Editing a nanobody against a DUF2218 domain-containing protein

The target, a DUF2218 domain-containing protein from Gammaproteobacteria: MMRFQGQADTASAALYMNKLCKHFAHKVAVKVDQQQAQADFPFGHCTMLATHQQLQFDCTAADLKAAIQLRFVLDDHLQRFARREALRIEWDAQALPPLSAAEPTEEPSA

The starting nanobody (VHH): EVQLVESGGGLVQPGGSLTLSCAASGFRLRMGVMAWYRQAPGKKRELVAGITSGHSTLYMDSVKGRFTISRDNAKNSVYLQMNSLRAEDTAVYYCARLEFRSFDEPAYIHWGQGTLVTVSS

Predicted complex (target, then binder):
Amino acid sequence: MMRFQGQADTASAALYMNKLCKHFAHKVAVKVDQQQAQADFPFGHCTMLATHQQLQFDCTAADLKAAIQLRFVLDDHLQRFARREALRIEWDAQALPPLSAAEPTEEPSA
Amino acid sequence: EVQLVESGGGLVQPGGSLTLSCAASGFRLRMGVMAWYRQAPGKKRELVAGITSGHSTLYMDSVKGRFTISRDNAKNSVYLQMNSLRAEDTAVYYCARLEFRSFDEPAYIHWGQGTLVTVSS
């Protein structure tokens, strides 16, 4: 099981989250709840959170191939919907703290 | 039209290093998702490392910190730097291009010919 996180800086995060979810819902299970959404792909799971300044992604995949595929799917589709902003997901080499982490650990970027 | 040709395999002692190269034609690497796979005798072919068109890299746990995947778009080539080699790294290594046609289907994989890496004392 591989977990990875990313973010895209935009004031239109909720708009893009809703566009992504509407598109993915044609073929995969999607749940949208206010500023949060979940999508269940055959190769992984993606949770999205729309803030005022960012669209955040928290993803899991069964293995390395699935992780690469999920990253590509999200990158490709966000670029299609956000073409005018040239919006890109910054996939963090260091994991963000999980939403349910007991205590966050302060670790410097290397 | 897509062709992937690996080179750089050979015999190396444990703790040694090798650099594998993959020359690509029929597409531009800038636009592709590239990976290295390996297959040890009697084992399933497994993904070792991947690099996206955005230069993001991912590795299997057992090679993390020892192997580095990189790309040179000007030479249309992908590399795998392998350091601190171990006997269990012995395998045929394959360069691969992953083509994702739909978000609900498996990727199509274009394979190279393979290059043998043997780690033995």
């Amino acid at each position: 099981m591989m977990r990875f996180q990313g973010q895209a800086d935009t004031a239109s995060a909720a708009l893009y989250m809703n566009k992504l979810c509407k598109h993915f819902a044609h073929k995969v299970a999607v749940k949208v709840d206010q500023q949060q959404a979940q999508a269940d792909f055959p190769f992984g799971h993606c949770t999205m959170l729309a803030t005022h300044q960012q669209l955040q992604f928290d993803c899991t995949a069964a293995d390395l191939k699935a992780a690469i595929q999920l990253r590509f799917v999200l990158d490709d589709h966000l670029q299609r919907f956000a073409r005018r902003e040239a919006l890109r997901i910054e996939w963090d080499a260091q994991a963000l703290p999980p939403l349910s982490a007991a205590e966050p650990t302060e670790e410097p970027s290397a | 039209e897509v062709q992937l040709v690996e080179s750089g395999g050979g015999l190396v002692q444990p703790g040694g290093s090798l650099t594998l190269s993959c020359a690509a034609s029929g597409f531009r690497l800038r636009m592709g998702v590239m990976a290295w796979y390996r297959q040890a005798p009697g084992k399933k072919r497994e993904l070792v490392a991947g690099i996206t068109s955005g230069h993001s890299t991912l590795y299997m746990d057992s090679v993390k910190g020892r192997f580095t995947i990189s790309r040179d778009n000007a030479k249309n080539s992908v590399y795998l730097q392998m350091n601190s080699l171990r006997a269990e790294d012995t395998a045929v290594y394959y360069c691969a291009r992953l083509e994702f046609r739909s978000f609900d289907e498996p990727a199509y994989i274009h394979w190279g010919q393979g290059t043998l890496v043997t780690v033995s004392s």

The site had two main parts. Along a target helix, L64, K65, A67, I68, Q69, R71 and F72 met binder V33 in CDR1, L47 in the framework, S56 and L58 in CDR2, and F100 and E105 in CDR3. Nearby, target H23, F24, K27, V28, F41 and V73 formed a largely hydrophobic pocket around binder F103 in CDR3.

Numbering is sequential along each chain, without an antibody scheme. All structures and outcomes here are computed predictions and may not reflect real binding.

Round 1. The F103P variant was predicted to bind the target less well than the starting design. The binder's phenyl ring had contacted the whole pocket, whereas the proline variant could not be placed with confidence. Proline is short and restricts the backbone, and either property could have been responsible.

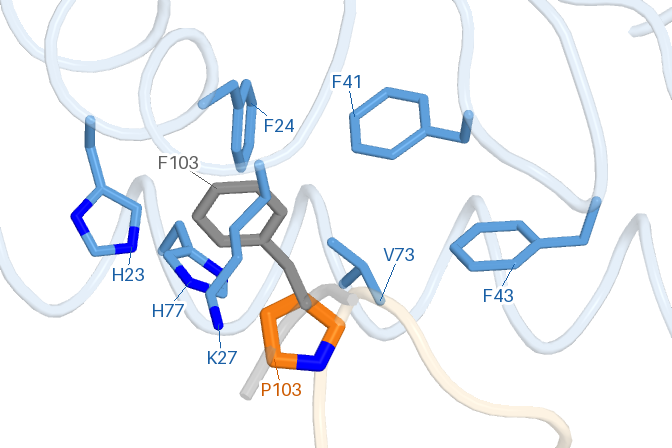
F103P beside target H23, F24, K27, F41 and V73, with the old side chain gray, the new one orange and target residues blue. Only one of the repeated predictions is pictured each time, with dashes for its possible hydrogen bonds; the text goes by what most predictions agree on, which may be fewer bonds.

Round 2. For T52L/G54S, predicted affinity was higher than for the starting design. In CDR2, T52 had made no lasting contact and G54 had only grazed target R88. Leucine now lay against target R71 and F72, while serine hydrogen-bonded to target D75. The added nonpolar surface, the polar bond or both may have helped, and both edits were carried forward.

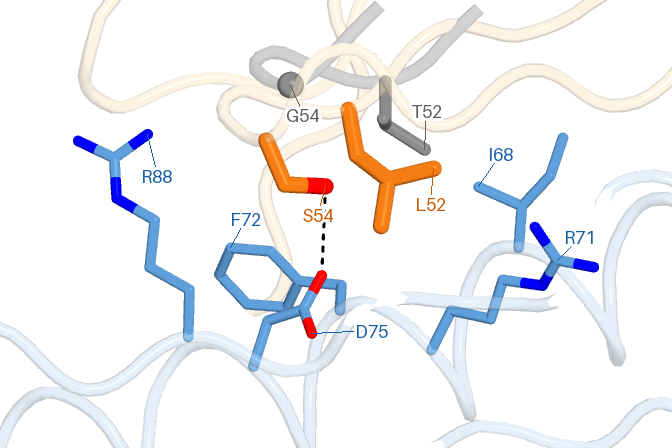
T52L/G54S beside target I68, R71, F72, D75 and R88.

Round 3. The modelled affinity of F100R came out far behind the best design so far. Binder F100 had rested on target Q69 and F72, and with arginine no reliable pose emerged. A flexible, charged side chain was probably a poor substitute for a ring beside the target's phenylalanine.

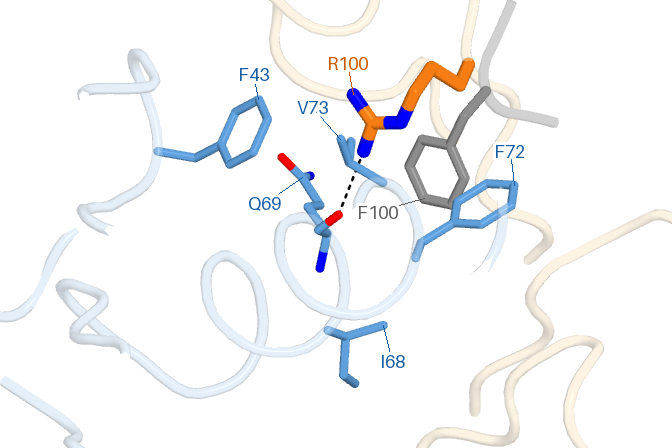
F100R beside target I68, Q69, F72 and V73.

Round 4. A107P was predicted to be a better binder than the best design so far, and was kept. Alanine at this CDR3 position had brushed target K65, and proline brushed target K65 and Q69. Such light contacts hardly explain the gain, though proline may have steadied the loop in its bound shape.

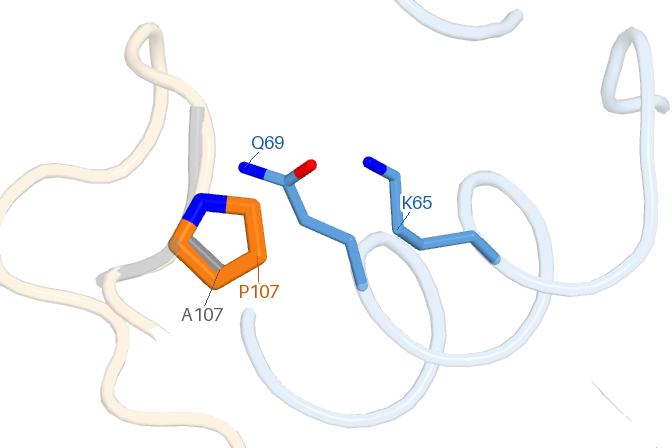
A107P beside target K65 and Q69.

Round 5. For F103P, tried again on the updated design, computed affinity was far lower. Phenylalanine had reached across the pocket, now including target H77, but proline retained only target V73. Leaving the pocket mostly empty was the likely cost.

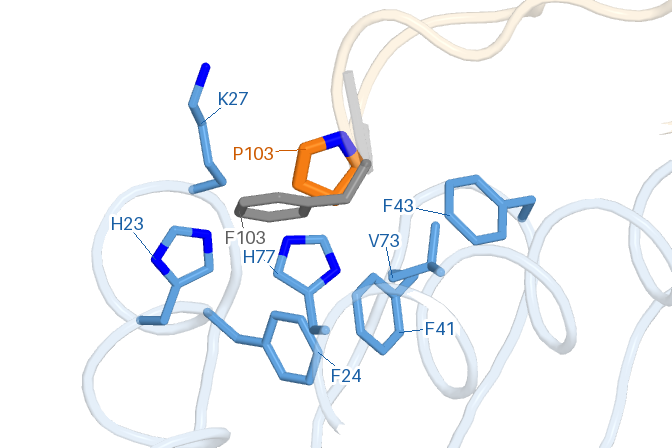
F103P beside target H23, F24, F41, V73 and H77.

Round 6. The predicted affinity of S53P/R101E came out ahead of the best design so far. Binder S53 had lacked a steady partner, whereas P53 sat against target F72. Binder position 101 made no stable contact before or after its charge reversal, but neighbouring S102 gained a hydrogen bond to target K27. Neither edit could be credited alone, and both were carried forward.

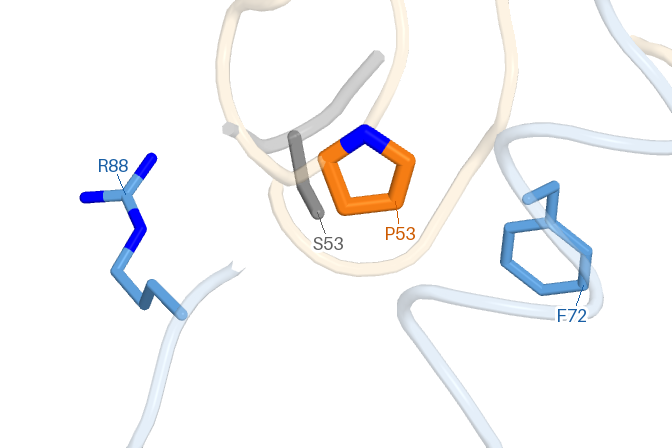
S53P beside target F72 and R88.

Round 7. S102D/Y108N was expected to bind about as well as the best design so far, and was not kept. Aspartate replaced the serine's hydrogen bond to target K27 with packing and a salt bridge, while binder position 108 stayed without a steady contact. The cost of stripping water from a charged group may have offset the new attraction.

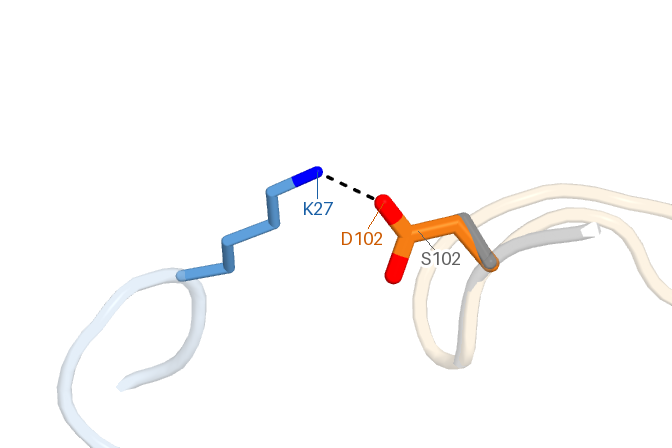
S102D beside target K27.

Round 8. For T57N/L58Y, modelled affinity was far below that of the best design so far. Binder position 57 lost a faint contact with target R71. Tyrosine kept the leucine's contacts with target L64, I68 and R71 and added a hydrogen bond to that arginine, but lost target A67. The larger ring may have fitted the helix poorly, although the asparagine could also have contributed.

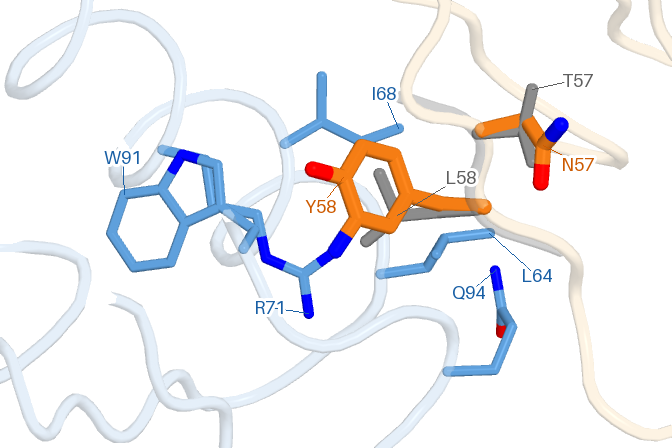
T57N/L58Y beside target L64, I68, R71 and W91, with the old binder laid onto the new pose.

Round 9. The computed affinity of F103I came out about even with the best design so far, which kept its phenylalanine. Isoleucine held target F24, K27, F41 and V73 while giving up H23, V28 and H77, and binder F100 picked up target I68. The pocket apparently did not require an aromatic ring, provided a hydrophobic side chain reached its core.

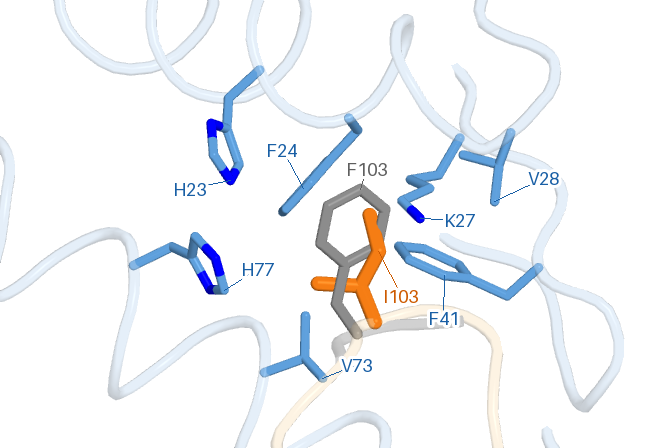
F103I beside target F24, K27, F41 and V73.

Round 10. F103S was predicted to be a far worse binder than the best design so far. Serine only skimmed target K27, P42, F43 and V73, and binder S102 lost its hydrogen bond to target K27. Unlike isoleucine, this small polar residue presumably buried too little of the pocket's nonpolar surface.

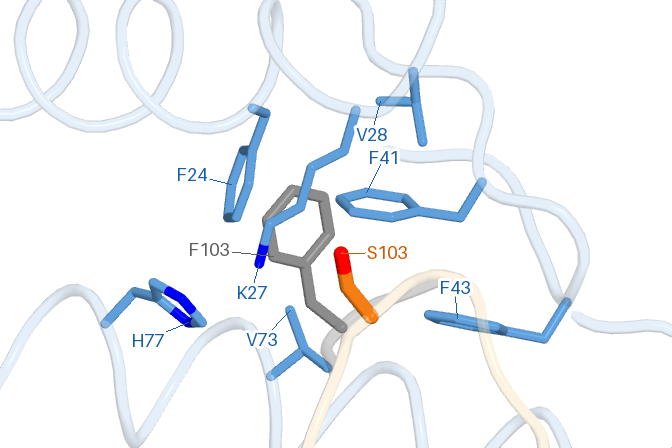
F103S beside target F24, K27, F41, F43 and V73.

Round 11. For F100Y/S102G, predicted affinity was similar to that of the best design so far, and the edits were not kept. Tyrosine lay on target Q69 and F72 as phenylalanine had, while glycine gave up the hydrogen bond to target K27. Unless the edits offset each other, either ring served and that bond was dispensable.

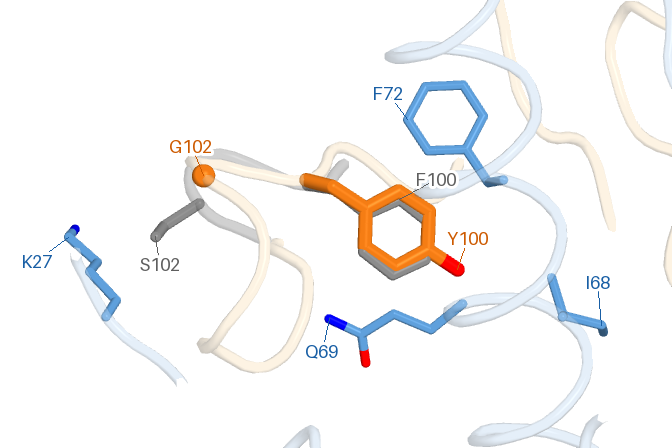
F100Y/S102G beside target K27, I68, Q69 and F72.

Round 12. The modelled affinity of L98D/F100L fell far behind the best design so far. Binder L98 had lightly touched target I68, and F100 had covered target Q69 and F72, but the variant had no trustworthy pose to inspect. Both a charge near a nonpolar patch and the missing ring were plausible causes.

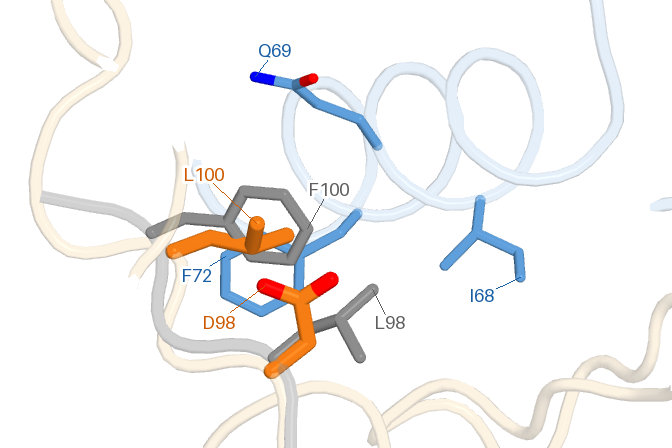
L98D/F100L beside target I68, Q69 and F72, with the variant laid onto the earlier design's pose.

Round 13. F103A/P106G was expected to bind far less well than the best design so far. Alanine merely grazed target P42, F43 and V73, and the bond from binder S102 to target K27 disappeared. Glycine kept the proline's slight contact with target Q69. The vacated pocket echoed round 10, though a looser loop may have added to the loss.

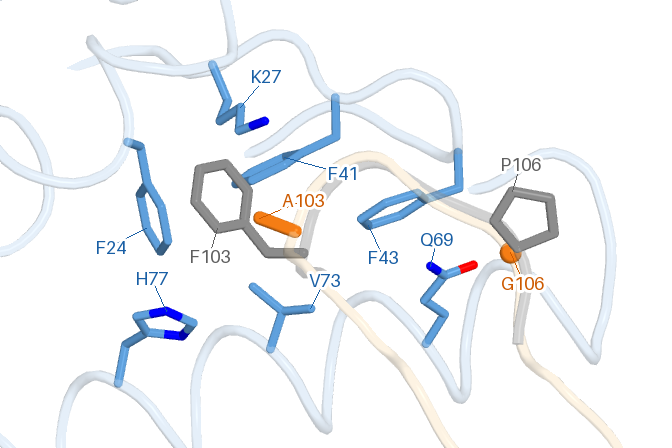
F103A/P106G beside target F24, K27, F41, Q69 and V73.

Round 14. For F103L/D104N, computed affinity was lower than for the best design so far. Leucine held only target K27 and V73, missing the F24 and F41 that isoleucine had reached. Binder D104 had pressed against target K27 and P42 and formed a salt bridge with the lysine, whereas neutral asparagine made only glancing contacts. Binder S102 and E105 lost their hydrogen bonds to the target, although F100 gained target I68. Poorer pocket filling and the lost charge could not be separated as causes.

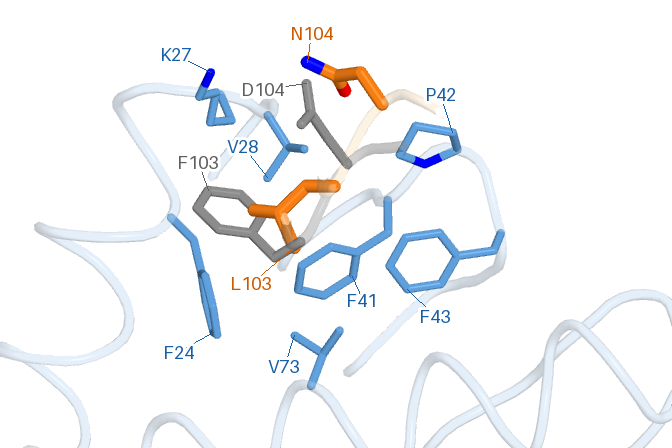
F103L/D104N beside target F24, K27, F41, P42 and V73.

Round 15. The predicted affinity of S54D/L58Q came out far behind the best design so far. Binder S54 had made a hydrogen bond to target D75 and a backbone hydrogen bond to target R88. Aspartate instead put a negative charge close to target D75. Glutamine hydrogen-bonded to target R71 but packed only against target L64 and I68, while binder L52 gained target I68. Charge repulsion, reduced nonpolar coverage or both probably hurt.

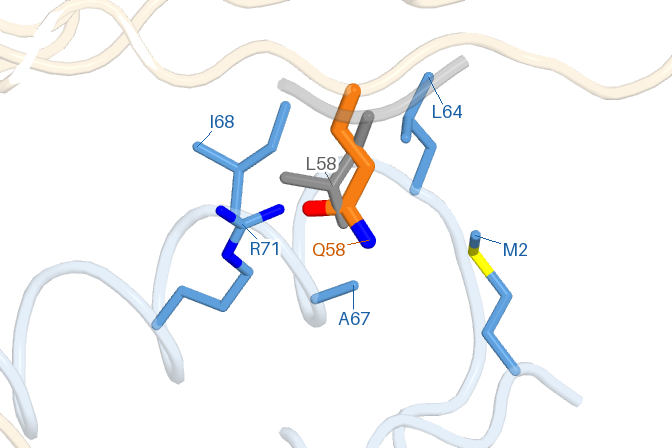
L58Q beside target L64, A67, I68 and R71.

Round 16. F103R was predicted to be a far worse binder than the best design so far. Phenylalanine had filled the pocket, but no convincing complex was found with arginine. Bulk alone seemed insufficient, probably because burying a positive charge among nonpolar residues and beside target K27 is costly.

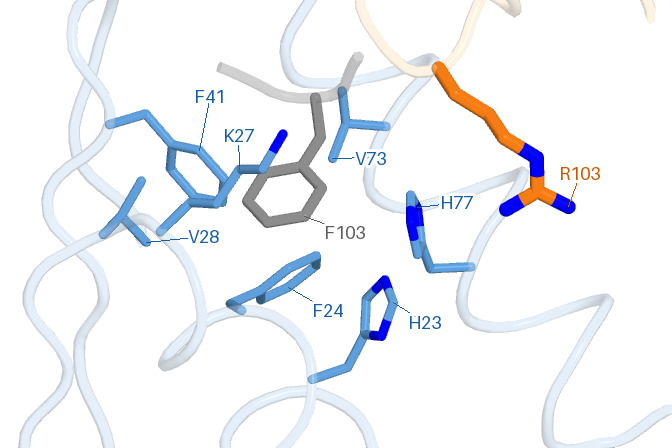
F103R beside target F24, K27, V28, F41 and V73, with the variant laid onto the earlier design's pose.

Round 17. For F103S/E105D, modelled affinity was far lower than for the best design so far. Serine retained only target V73, and binder S102 again lost target K27. Binder position 105 kept its backbone hydrogen bond to target Q69 despite the shorter side chain. F103S alone had fared as badly in round 10, so it was probably enough to explain this result.

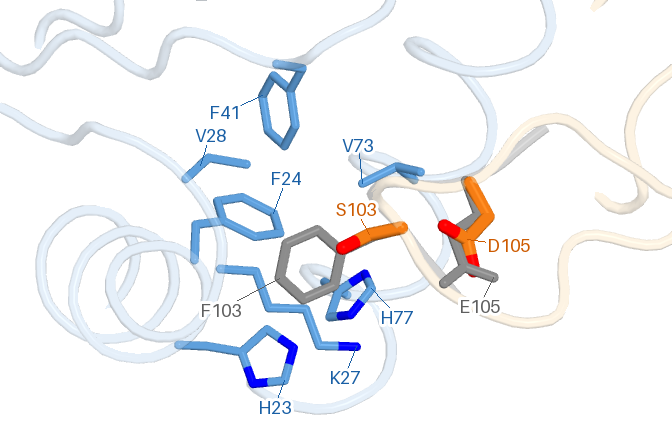
F103S/E105D with target H23, F24, K27, F41 and V73.

Round 18. The computed affinity of Y59M/P107A came out behind the best design so far. Binder Y59 had grazed target M2 and L64, and methionine grazed only the latter. Binder P107 by now rested against target K65, whereas alanine only brushed target K65 and Q69. Undoing round 4 likely contributed, though the effect of Y59M remained unknown.

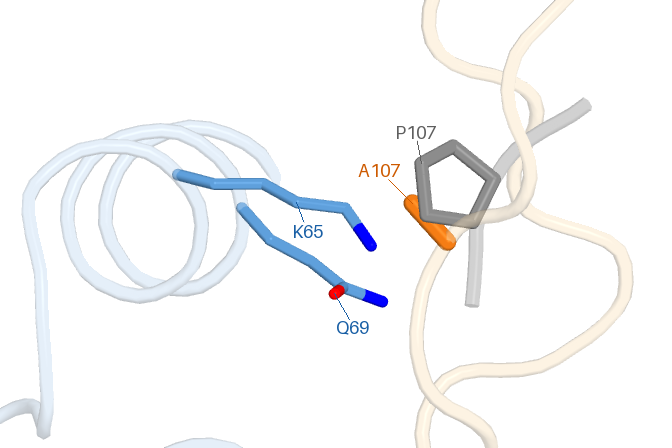
P107A beside target K65 and Q69.

Round 19. L58I/L98I was predicted to bind far less well than the best design so far. Binder position 58 traded target A67 for M2, and position 98 lost its light touch on target I68. Elsewhere, binder S102, F103 and D104 lost contacts with target K27, H23 and P42, respectively. Isoleucine branches closer to the backbone than leucine, so either edit may have shifted how the binder sat.

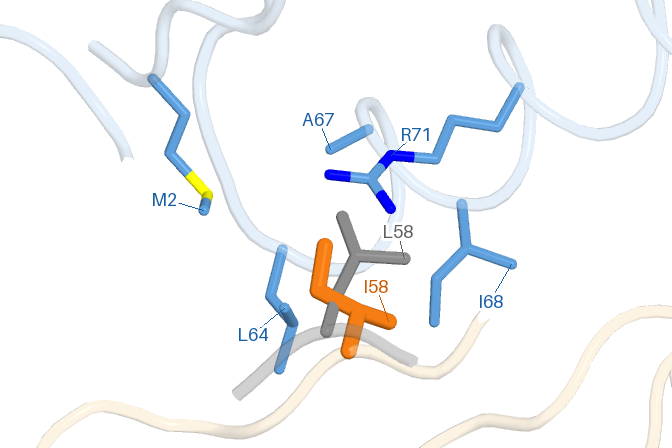
L58I beside target M2, L64, A67, I68 and R71.

The best design overall came from round 6. It carried T52L/S53P/G54S/R101E/A107P and was predicted to bind far better than the start, with moderate confidence in the modelled interface.

Its sequence: EVQLVESGGGLVQPGGSLTLSCAASGFRLRMGVMAWYRQAPGKKRELVAGILPSHSTLYMDSVKGRFTISRDNAKNSVYLQMNSLRAEDTAVYYCARLEFESFDEPPYIHWGQGTLVTVSS

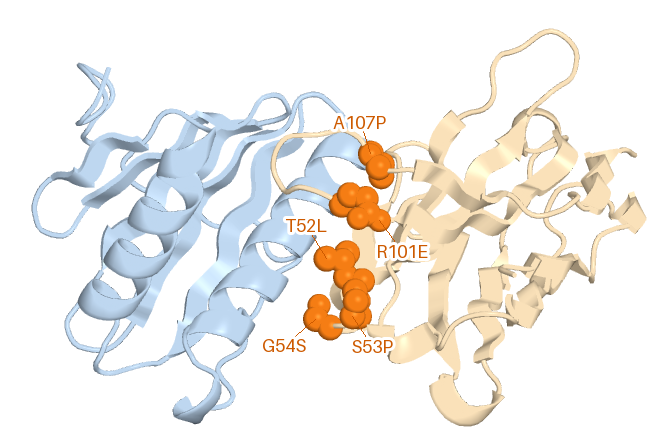
The whole final complex, with the target pale blue, the binder pale orange and side chains that differ from the start as orange spheres.

In the target's pocket, the predictions favored a sizeable hydrophobic residue at binder position 103, phenylalanine or isoleucine, reaching target F24 and F41. Along the target helix, they favored an aromatic ring at binder position 100, and L52 and P53 joined it around target F72 in the improved designs. Leucine was the only residue tried at binder position 58 that contacted target A67, although its replacements always came with a second edit.

Around these patches, the favored design had binder S54 facing target D75, binder D104 paired with target K27, and proline at binder position 107. The predictions argued against proline, small or charged residues at binder position 103 and arginine at 100. Paired edits also suggested avoiding an acid at binder position 54 or replacing binder L58 and L98. An extra hydrogen bond or salt bridge did not guarantee better predicted binding, particularly when nonpolar packing was lost with it.